# Antibody Fv variants against an Ammoniphilus HTH domain-containing protein

The target is an HTH domain-containing protein from Ammoniphilus: MNPNERMVTRIKSIYYYLKKKGNDVHSTELAEEFGYTTRTIQRDLKTLEYNNLIKNTGKGKWVVI

The starting Fv, numbered sequentially along each chain: VH: QVQLVQSGAEVKKPGASVKVSCKASGYTLADYYLNWVRQAPGQGLEWMGWIRAKYRLTDYAQKVQGRVTMTADTSTSTAYMDLRSLRSDDTAVYYCARSNPSKTGREEEVWGQGTTVTVSS VL: DIVMTQTPLSLSVTPGQPASISCKSSQSLLNIVGINWLYWYLQKPGQPPQLLIYEASNRFSGVPDRFSGSGSGTDFTLKISRVEAEDVGIYYCMQAIQSPYTFGQGTKVEIK

Predicted starting complex, target first:
């Protein structure tokens, strides 16, 4: 699997985790859940936000639209 | 068991405001997105916006931005859509709907019965 | 705004015959998570809209299997394998990939 495919797979996993939660989730919980750095998770969250899939609820938390 | 019941028909003059209510039962209003969709006589459907009350989030269609306010009172399980500076082309049936695309595939999509708002001189 | 274009705008169908409705979007409805954010609704006379198909191809709960959705990206189709009297109404496609969510013009389906 090339690096772009790995990134898309990770981003999909984060999206479906948020979808299952239904409520907002802090980026640190996502970092712990998926075993990535906070910086990586925050970059993925920005990608999801750019794609209109999630919204910031304040204080580092995110919810699916 | 999930139900949305809307307030009754309204007749208004241009320049007035209307506030349509949408009472939710069978679920916790604050936990779900609530959409407002309108339909002018003989016309198609037009999305107006949504509210996610738990997080105090709203999203309004640009066409009605600045004239609409969507709110929710969780203590009464009632959402409101307030449309100001009414024009004749705001004449429509207004629907509230719990229709959340991110949660599709569940038996939870519910529409209110509609509220007719007539704006005439 | 994403423009949703339906064809035809009106259909008159002999009972038991198939019907097909096209919906084309001005932008792709397929996003990074691999979902086509395209929805089909039926509005029967005097009723609110009801969901038929979500995410282009999935039937909503309780929808008969004579309804099927297909397509990806910008081109989508709703098919009714055998039209029944209860299927009369106006069919709308809707995109939910970005705000404002937008509907097609509607396709009125009648029995002849």
């Amino acid at each position: 699997m090339n690096p772009n495919e790995r990134m898309v797979t990770r981003i999909k996993s984060i999206y479906y985790y948020l979808k299952k939660k239904g409520n907002d989730v802090h980026s640190t919980e996502l970092a712990e859940e998926f075993g990535y750095t906070t910086r990586t998770i925050q970059r993925d969250l920005k990608t999801l936000e750019y794609n209109n899939l999630i919204k910031n609820t304040g204080k580092g938390k995110w919810v699916v639209i | 068991q999930v139900q949305l019941v809307q307030s009754g028909a309204e007749v208004k003059k241009p320049g007035a405001s209307v506030k349509v209510s949408c009472k939710a039962s069978g679920y916790t209003l604050a936990d779900y997105y609530l959409n407002w969709v309108r339909q002018a006589p003989g016309q198609g459907l037009e999305w107006m916006g949504w509210i996610r009350a738990k997080y105090r989030l709203t999203d309004y269609a640009q066409k009605v931005q600045g004239r609409v306010t969507m709110t929710a009172d969780t203590s009464t399980s009632t959402a409101y859509m307030d449309l100001r500076s009414l024009r004749s082309d705001d004449t429509a049936v207004y629907y509230c709907a719990r229709s959340n695309p991110s949660k599709t595939g569940r038996e939870e999509e519910v529409w209110g019965q509609g509220t007719t708002v007539t704006v005439s001189s | 705004d994403i423009v949703m274009t339906q064809t035809p705008l009106s259909l008159s169908v002999t009972p038991g015959q198939p019907a097909s409705i096209s919906c084309k979007s001005s932008q792709s409805l397929l996003n990074i998570v691999g979902i086509n954010w395209l929805y089909w609704y039926l509005q029967k006379p005097g009723q609110p809209p009801q969901l038929l198909i979500y995410e282009a191809s999935n039937r909503f709960s309780g929808v008969p299997d004579r309804f099927s959705g297909s397509g990806s990206g910008t081109d989508f189709t709703l098919k009714i394998s055998r039209v029944e009297a209860e299927d009369v109404g106006i069919y709308y496609c809707m995109q939910a990939i970005q705000s404002p969510y937008t509907f097609g013009q509607g396709t009125k389906v009648e029995i002849k």

All structures and binding outcomes described here come from computation, and none has been measured.

## Heavy-chain CDR-H2 and CDR-H3, with light-chain CDR-L1

Variant 1 makes heavy-chain L57Q and K103Q and light-chain N31L in the starting Fv, which serves as the template, and predicted binding is greatly reduced. In the template, heavy-chain Leu57 rests against target Lys55, light-chain Asn31 lies against target Leu53, and heavy-chain Lys103 has no lasting contact. The variant cannot be placed reliably on the target, so there are no new contacts to show which replacement is responsible.

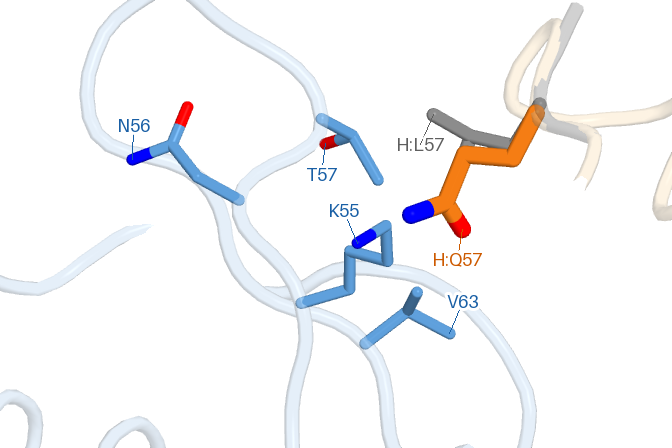
Heavy-chain L57Q is laid onto the template's pose, with the old side chain in gray, the new one in orange, and target Lys55, Asn56, Thr57 and Val63 in blue. Dashes in these pictures mark polar contacts in a single prediction; the description keeps to bonds found in a majority of the models.

Variant 2, with heavy-chain R52Y, L57F and S102D, is predicted to be neutral, and the template stays. Heavy-chain Tyr52 lacks the arginine's hydrogen bond to the backbone of target Gly22, and heavy-chain Lys54 and Tyr55 lose theirs to target Asn23. The larger heavy-chain Phe57 keeps target Lys55 and also reaches Thr57 and Ile65, while heavy-chain position 102 only grazes the target as either serine or aspartate. Added packing may offset the lost hydrogen bonds.

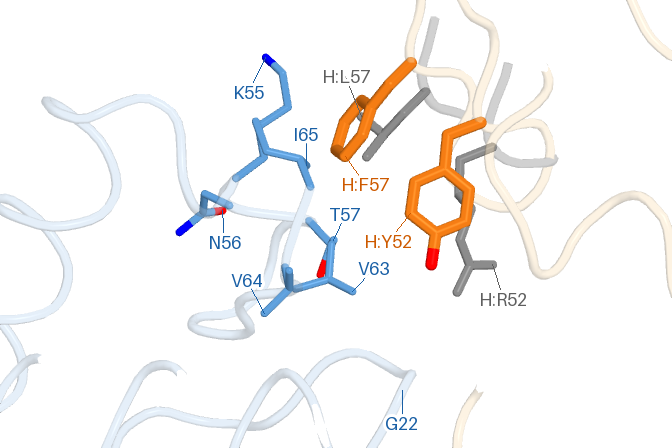
Heavy-chain L57F and R52Y are shown with target residues including Gly22, Lys55, Thr57, Val63 and Ile65.

Variant 3 carries heavy-chain E108L alone and outperforms the template in silico by a wide margin. Neither side chain makes steady contact with the target from this CDR-H3 position, so the effect appears indirect. Heavy-chain Arg106 gains a hydrogen bond to the backbone of target Asn52, and target Asn23 gains a bond from heavy-chain Arg52 and contact with heavy-chain Lys54. Light-chain Asn31 eases away from target Leu53. Exchanging a negative charge for a nonpolar side chain may help the loop settle. This variant becomes the template.

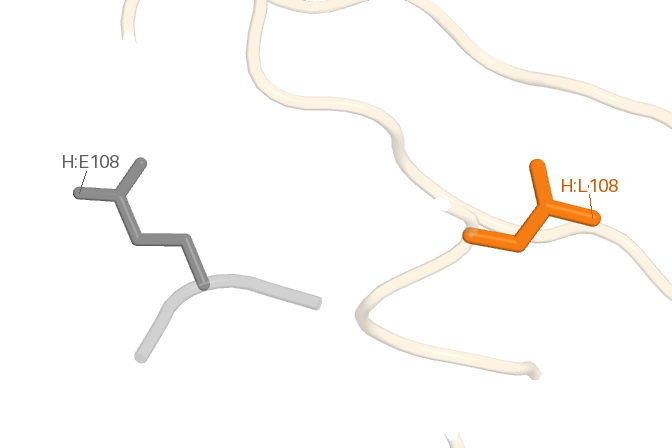
Heavy-chain E108L is shown with the old binder laid onto the new pose and no target residue close enough to draw.

Variant 4 combines heavy-chain S102E, K103S and R106K, and predicted affinity falls steeply. In the template, heavy-chain Ser102 hydrogen-bonds to the backbone of target Lys19, and heavy-chain Arg106 to the backbones of target Asn52 and Ile65. The glutamate and lysine make none of these bonds, although the lysine still lies against Ile65. Heavy-chain position 103 remains peripheral. CDR-H2 also loses much of its hold on target Asn23, and new light-chain contacts with target Val8 and Tyr16 do not compensate. The lost hydrogen bonds are a plausible cause, but no single replacement can be blamed.

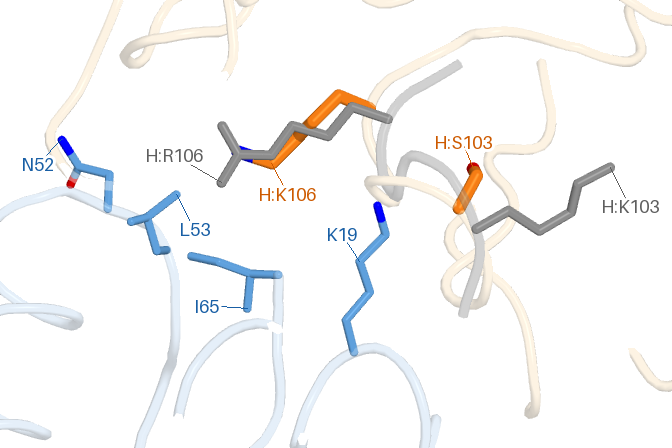
Heavy-chain R106K and K103S are shown with target Lys19, Asn52, Leu53 and Ile65.

Variant 5, heavy-chain R52L, is inferior by the score. The arginine donates hydrogen bonds to target Asn23 and the backbone of Gly22, whereas the shorter, nonpolar leucine finds no stable partner. Heavy-chain Lys54 and Tyr55 lose their bonds to Asn23 as well, suggesting that the arginine helps organize this polar cluster. Variant 2 gives it up at no net cost, but with different replacements and on a template where it lacks the Asn23 bond.

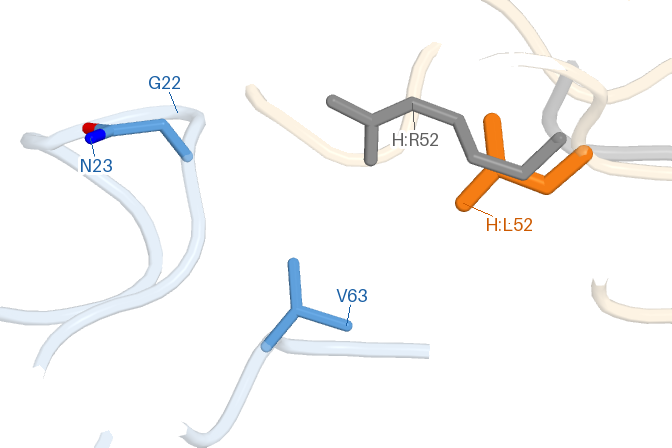
Heavy-chain R52L is shown with target Gly22, Asn23 and Val63.

Variant 6 makes heavy-chain E109D, and predicted binding is unchanged. The side chain shortens but keeps its charge, and neither form engages the target consistently. The backbone of heavy-chain Thr104 gains a hydrogen bond to target Lys19, while heavy-chain Lys54 fits less closely against target Asn23. The replacement is not carried forward.

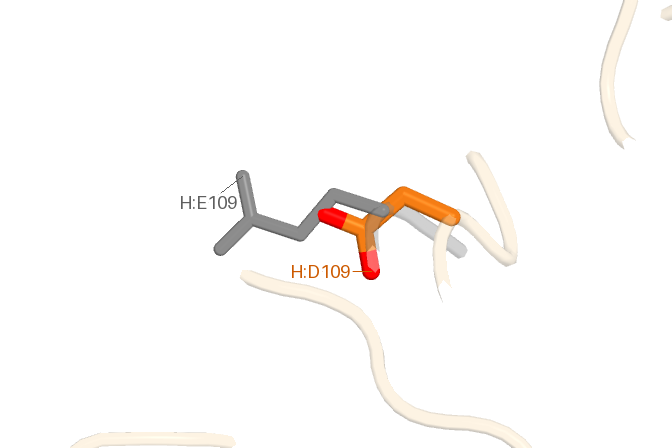
Heavy-chain E109D is shown with no target residue near enough to draw.

Variant 7 joins heavy-chain L57I to light-chain N31M and I32L, and it underperforms in silico. Heavy-chain Ile57 still meets target Lys55. Light-chain Met31 brushes target Asn51 where the asparagine brushes Leu53, and light-chain Leu32 keeps target Asn51 while adding Ile11. The clearest loss is the contact between light-chain Trp37 and target Tyr15, which could reflect a shifted CDR-L1, but the contacts do not settle the cause.

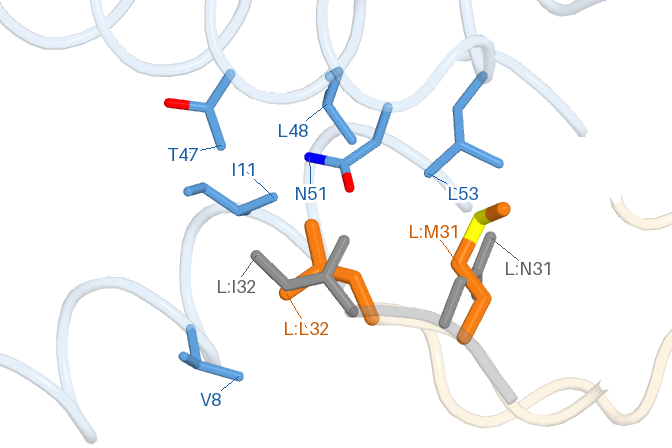
Light-chain I32L and N31M are shown with target Val8, Ile11, Thr47, Leu48, Asn51 and Leu53.

Variant 8 combines heavy-chain K103Y, R106K and E107G, and predicted affinity rises. Heavy-chain Tyr103 only skims target Lys19, as the lysine does, and heavy-chain position 107 has no steady contact in either form. Heavy-chain Lys106 keeps the hydrogen bond to the backbone of target Asn52 and leans on Ile65 instead of bonding to it.

The main gain is at unchanged heavy-chain Pro101, which now hydrogen-bonds through its backbone to target Lys19 and nestles against Val64 and Ile65. Heavy-chain Lys54 loses some contact with target Asn23. Glycine's flexibility or the removal of another negative charge may let CDR-H3 sit closer, but the credit belongs to the set, and R106K also appears in the much poorer variant 4. All three replacements join E108L in the new template.

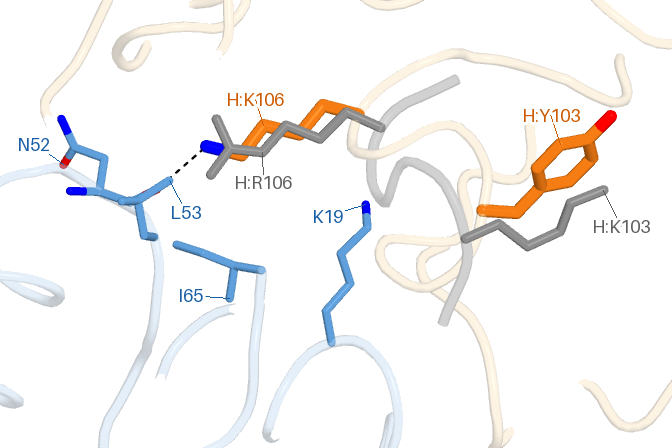
Heavy-chain R106K and K103Y are shown with target Lys19, Asn52, Leu53 and Ile65.

## The light-chain loops and CDR-H3 along the target's helices

Variant 9, with heavy-chain P101F and light-chain V33E and I97T, is predicted to be strongly deleterious. No dependable arrangement of the complex emerges. In the template, light-chain Val33 sits among target Lys12, Tyr15 and Leu53, heavy-chain Pro101 spans target Lys19, Val64 and Ile65, and light-chain Ile97 lightly meets target Asn51 and Asn52. A charge in the largely nonpolar valine site could be disruptive, as could a bulky ring in place of the proline, but their effects are not separated.

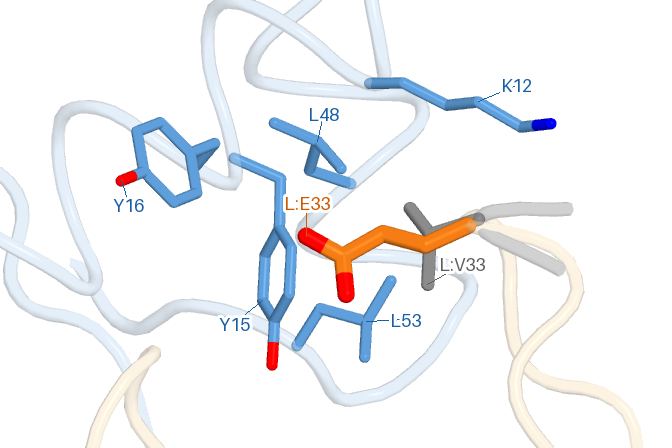
Light-chain V33E is laid onto the template's pose beside target Lys12, Tyr15, Tyr16, Leu48 and Leu53.

With heavy-chain S102P in variant 10, predicted binding is reduced. The serine hydrogen-bonds to the backbone of target Lys19, while proline, having neither a hydroxyl nor a backbone NH to donate, merely grazes Lys19 and Gly22. Losing that bond is the likely cost. This agrees with variant 4, and also with neutral variant 2, whose template has no such bond to lose.

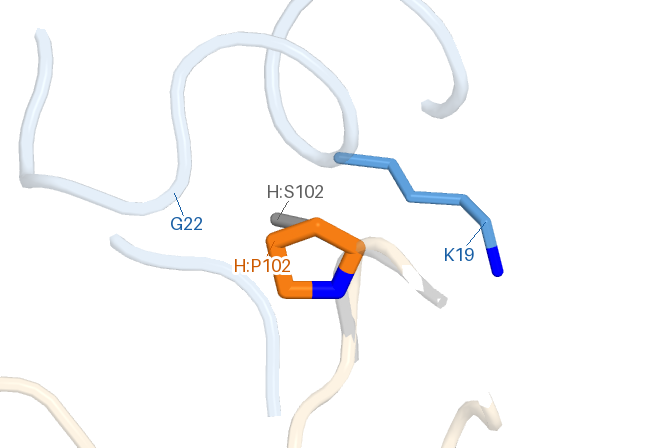
Heavy-chain S102P is shown with target Lys19 and Gly22.

Variant 11, light-chain V33Y, is far inferior by the score. The valine's contacts with target Lys12, Tyr15 and Leu53 give way to a glancing one with Tyr16, and the Fv shifts on the target. Heavy-chain Tyr33 loses its hydrogen bond to the backbone of target Val64, and heavy-chain Pro101 trades its hold on target Lys19 and Val64 for Gly22. Tyrosine appears too large for this site, so a local misfit spreads to the other chain.

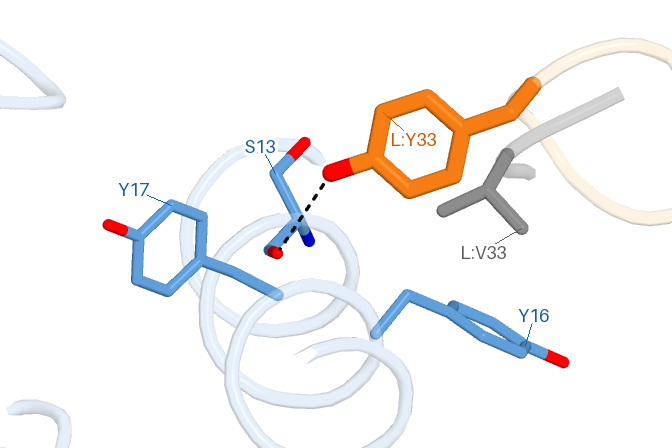
Light-chain V33Y is shown with the old binder laid onto the new pose, beside target Ser13, Tyr16 and Tyr17.

Variant 12 carries heavy-chain K54H with light-chain I32S and I97S, and it underperforms badly in silico. Heavy-chain His54 drops the hydrogen bond to target Asn23. Light-chain Ser32 has only faint contacts where isoleucine presses on target Asn51, and light-chain Ser97 loses an already marginal contact. CDR-H3 loosens too, with heavy-chain Pro101 leaving target Ile65 and heavy-chain Lys106 losing its bond to target Asn52. Reduced nonpolar bulk in the light chain is one possible cause.

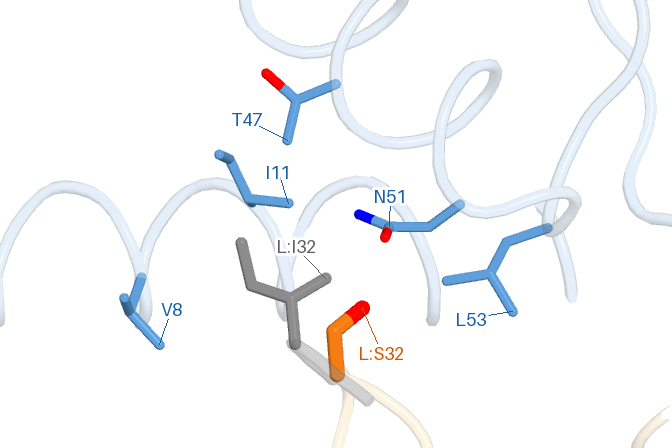
Light-chain I32S is shown with target Val8, Ile11, Thr47, Asn51 and Leu53.

Variant 13 makes light-chain N31L by itself, and predicted affinity falls sharply. Leucine lies against target Leu53 just as asparagine does in this template, but neighbouring light-chain Ile32 comes off target Asn51, and light-chain Ile35 picks up target Tyr16. The small polar asparagine may matter for the shape of CDR-L1, even though its partner is hydrophobic. That would also fit variants 1 and 7, which put leucine and methionine here.

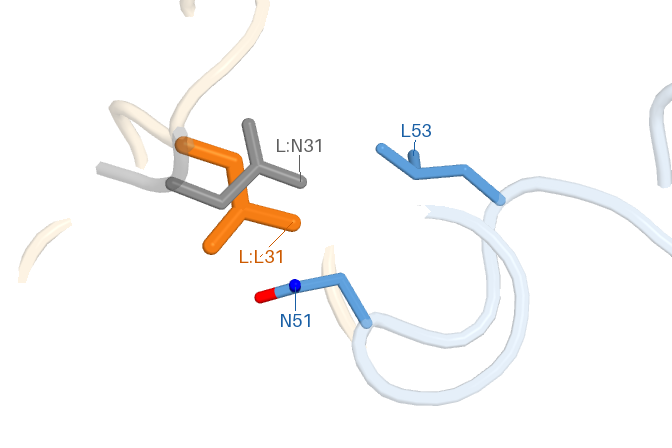
Light-chain N31L is shown with target Asn51 and Leu53.

Light-chain I32N, variant 14, is predicted to be highly deleterious. The isoleucine rests on target Asn51, close to the nonpolar Val8, Ile11 and Leu53, and with asparagine the Fv has no well-defined position on the target. Together with the serine in variant 12, this suggests that the site needs hydrophobic bulk. Leucine preserves the contact in variant 7, although that combination also fares worse.

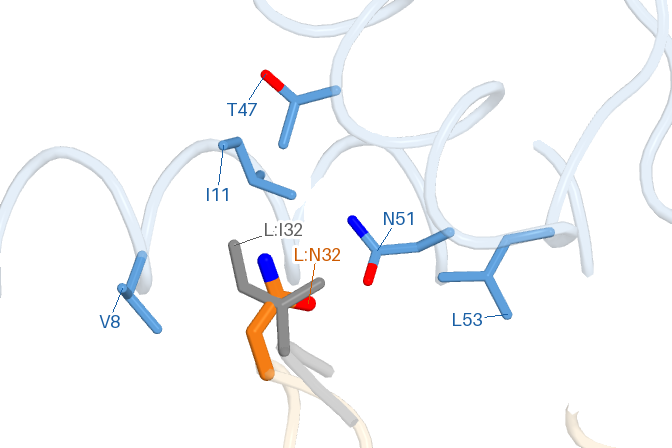
Light-chain I32N is laid onto the template's pose beside target Val8, Ile11, Thr47, Asn51 and Leu53.

Variant 15, heavy-chain G105N, is inferior to the template by the score. Asparagine forms a hydrogen bond to target Lys19, which the glycine scarcely reaches, but heavy-chain Pro101 loses contact with target Ile65. Glycine may permit a loop shape whose packing is worth more than the extra bond.

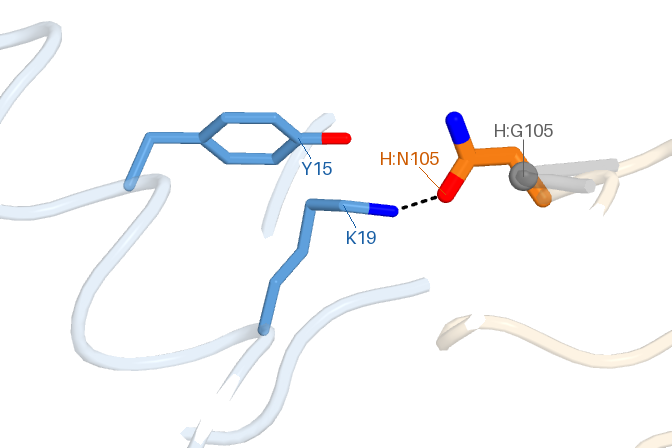
Heavy-chain G105N is shown with target Tyr15 and Lys19.

## Side chains of CDR-H2 and the CDR-L1 tryptophan

Variant 16 makes heavy-chain L57V, and predicted binding is much reduced. Valine still meets target Lys55, but the surroundings change. Heavy-chain Trp50 leaves target Ile65, heavy-chain Pro101 leaves target Val64, and heavy-chain Arg52 swaps its bond to target Asn23 for one to the Val64 backbone. Light-chain Ile35 again meets target Tyr16. Branching next to the backbone may seat this loop poorly against the target's strands, which would fit the poorer combination containing isoleucine and the neutral one containing phenylalanine.

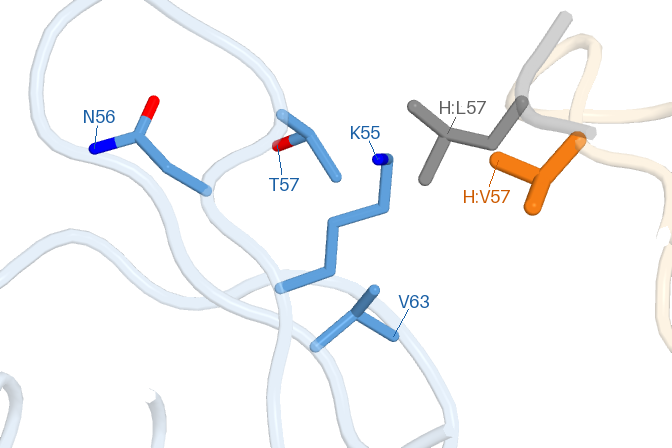
Heavy-chain L57V is shown with target Lys55, Asn56, Thr57 and Val63.

Variant 17, light-chain W37E, is predicted to be neutral and is not adopted. The tryptophan covers target Tyr15 and Leu53, whereas glutamate hardly reaches Leu53, and heavy-chain Lys54 loses its bond to target Asn23. Meanwhile, light-chain Ile32 gains target Leu48 and Leu53, and heavy-chain Tyr33 closes on target Val64. This repacking may make up for the missing ring.

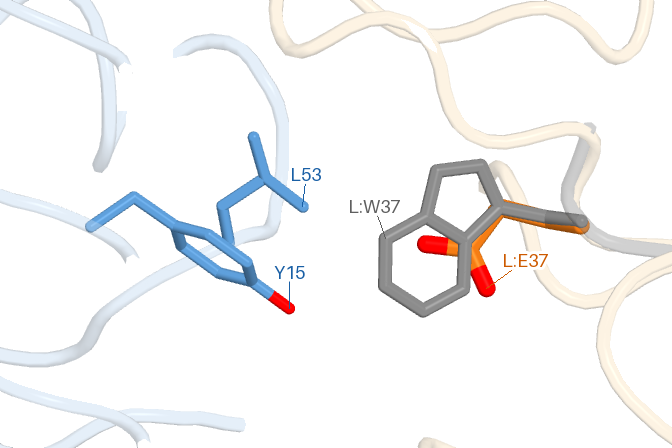
Light-chain W37E is shown with target Tyr15 and Leu53.

Heavy-chain K54L in variant 18 leaves predicted binding unchanged, and the template keeps its lysine. The hydrogen bond to target Asn23 is replaced by a slight touch from leucine. That bond seems to contribute little, perhaps because heavy-chain Arg52 and Tyr55 already engage the same residue.

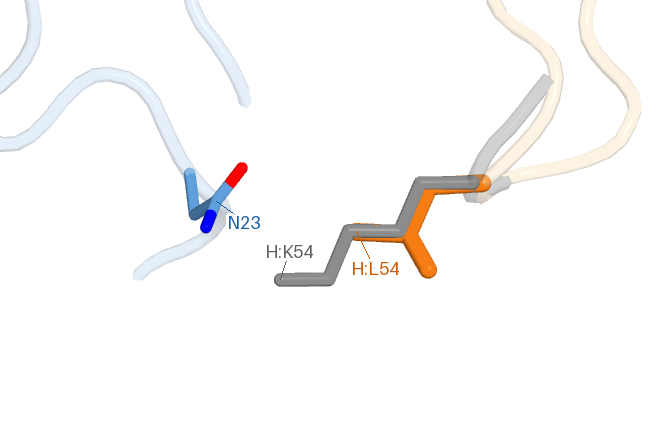
Heavy-chain K54L is shown with target Asn23.

## The whole interface

The best design overall is variant 8, which carries heavy-chain K103Y, R106K, E107G and E108L with the starting light chain. It far outperforms the starting Fv in silico, and its interface is modelled with confidence.

Its sequence is: VH: QVQLVQSGAEVKKPGASVKVSCKASGYTLADYYLNWVRQAPGQGLEWMGWIRAKYRLTDYAQKVQGRVTMTADTSTSTAYMDLRSLRSDDTAVYYCARSNPSYTGKGLEVWGQGTTVTVSS VL: DIVMTQTPLSLSVTPGQPASISCKSSQSLLNIVGINWLYWYLQKPGQPPQLLIYEASNRFSGVPDRFSGSGSGTDFTLKISRVEAEDVGIYYCMQAIQSPYTFGQGTKVEIK

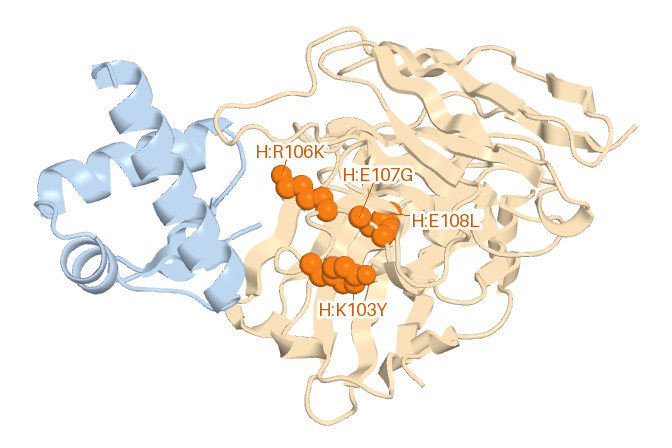
The whole final complex is shown with the target in pale blue, the binder in pale orange, and the side chains that differ from the start as orange spheres.

Along the target's helices and Leu53, the predictions favor a closely fitted CDR-L1. That means compact, nonpolar light-chain Val33 among target Lys12, Tyr15 and Leu53, hydrophobic light-chain Ile32 on target Asn51, and small, polar light-chain Asn31 beside them.

Along the target's strands and Gly22–Asp24 loop, they favor the long hydrogen-bond donor heavy-chain Arg52, and heavy-chain Leu57 against target Lys55. Three aromatic residues also contribute in the model, though none is varied: heavy-chain Tyr33 at target Val64 and Ile65, heavy-chain Trp50 at target Ile65, and heavy-chain Tyr55 at target Asn23, Asp24, Thr57 and Val63.

In CDR-H3, the favored arrangement has heavy-chain Pro101 and Ser102 bonding to target Lys19, heavy-chain Lys106 reaching target Asn52 and Ile65, and glycine at heavy-chain position 105. Leucine is preferred to glutamate at heavy-chain position 108 despite making no steady contact. Heavy-chain positions 54 and 109 and light-chain position 37 each tolerate the replacement tried alone there.

The predictions argue against a large ring at light-chain position 33, a small polar side chain at 32, and leucine at 31. In the heavy chain, they disfavor valine at 57, asparagine at 105, and nonpolar replacements that remove the hydrogen bonds at 52 or 102.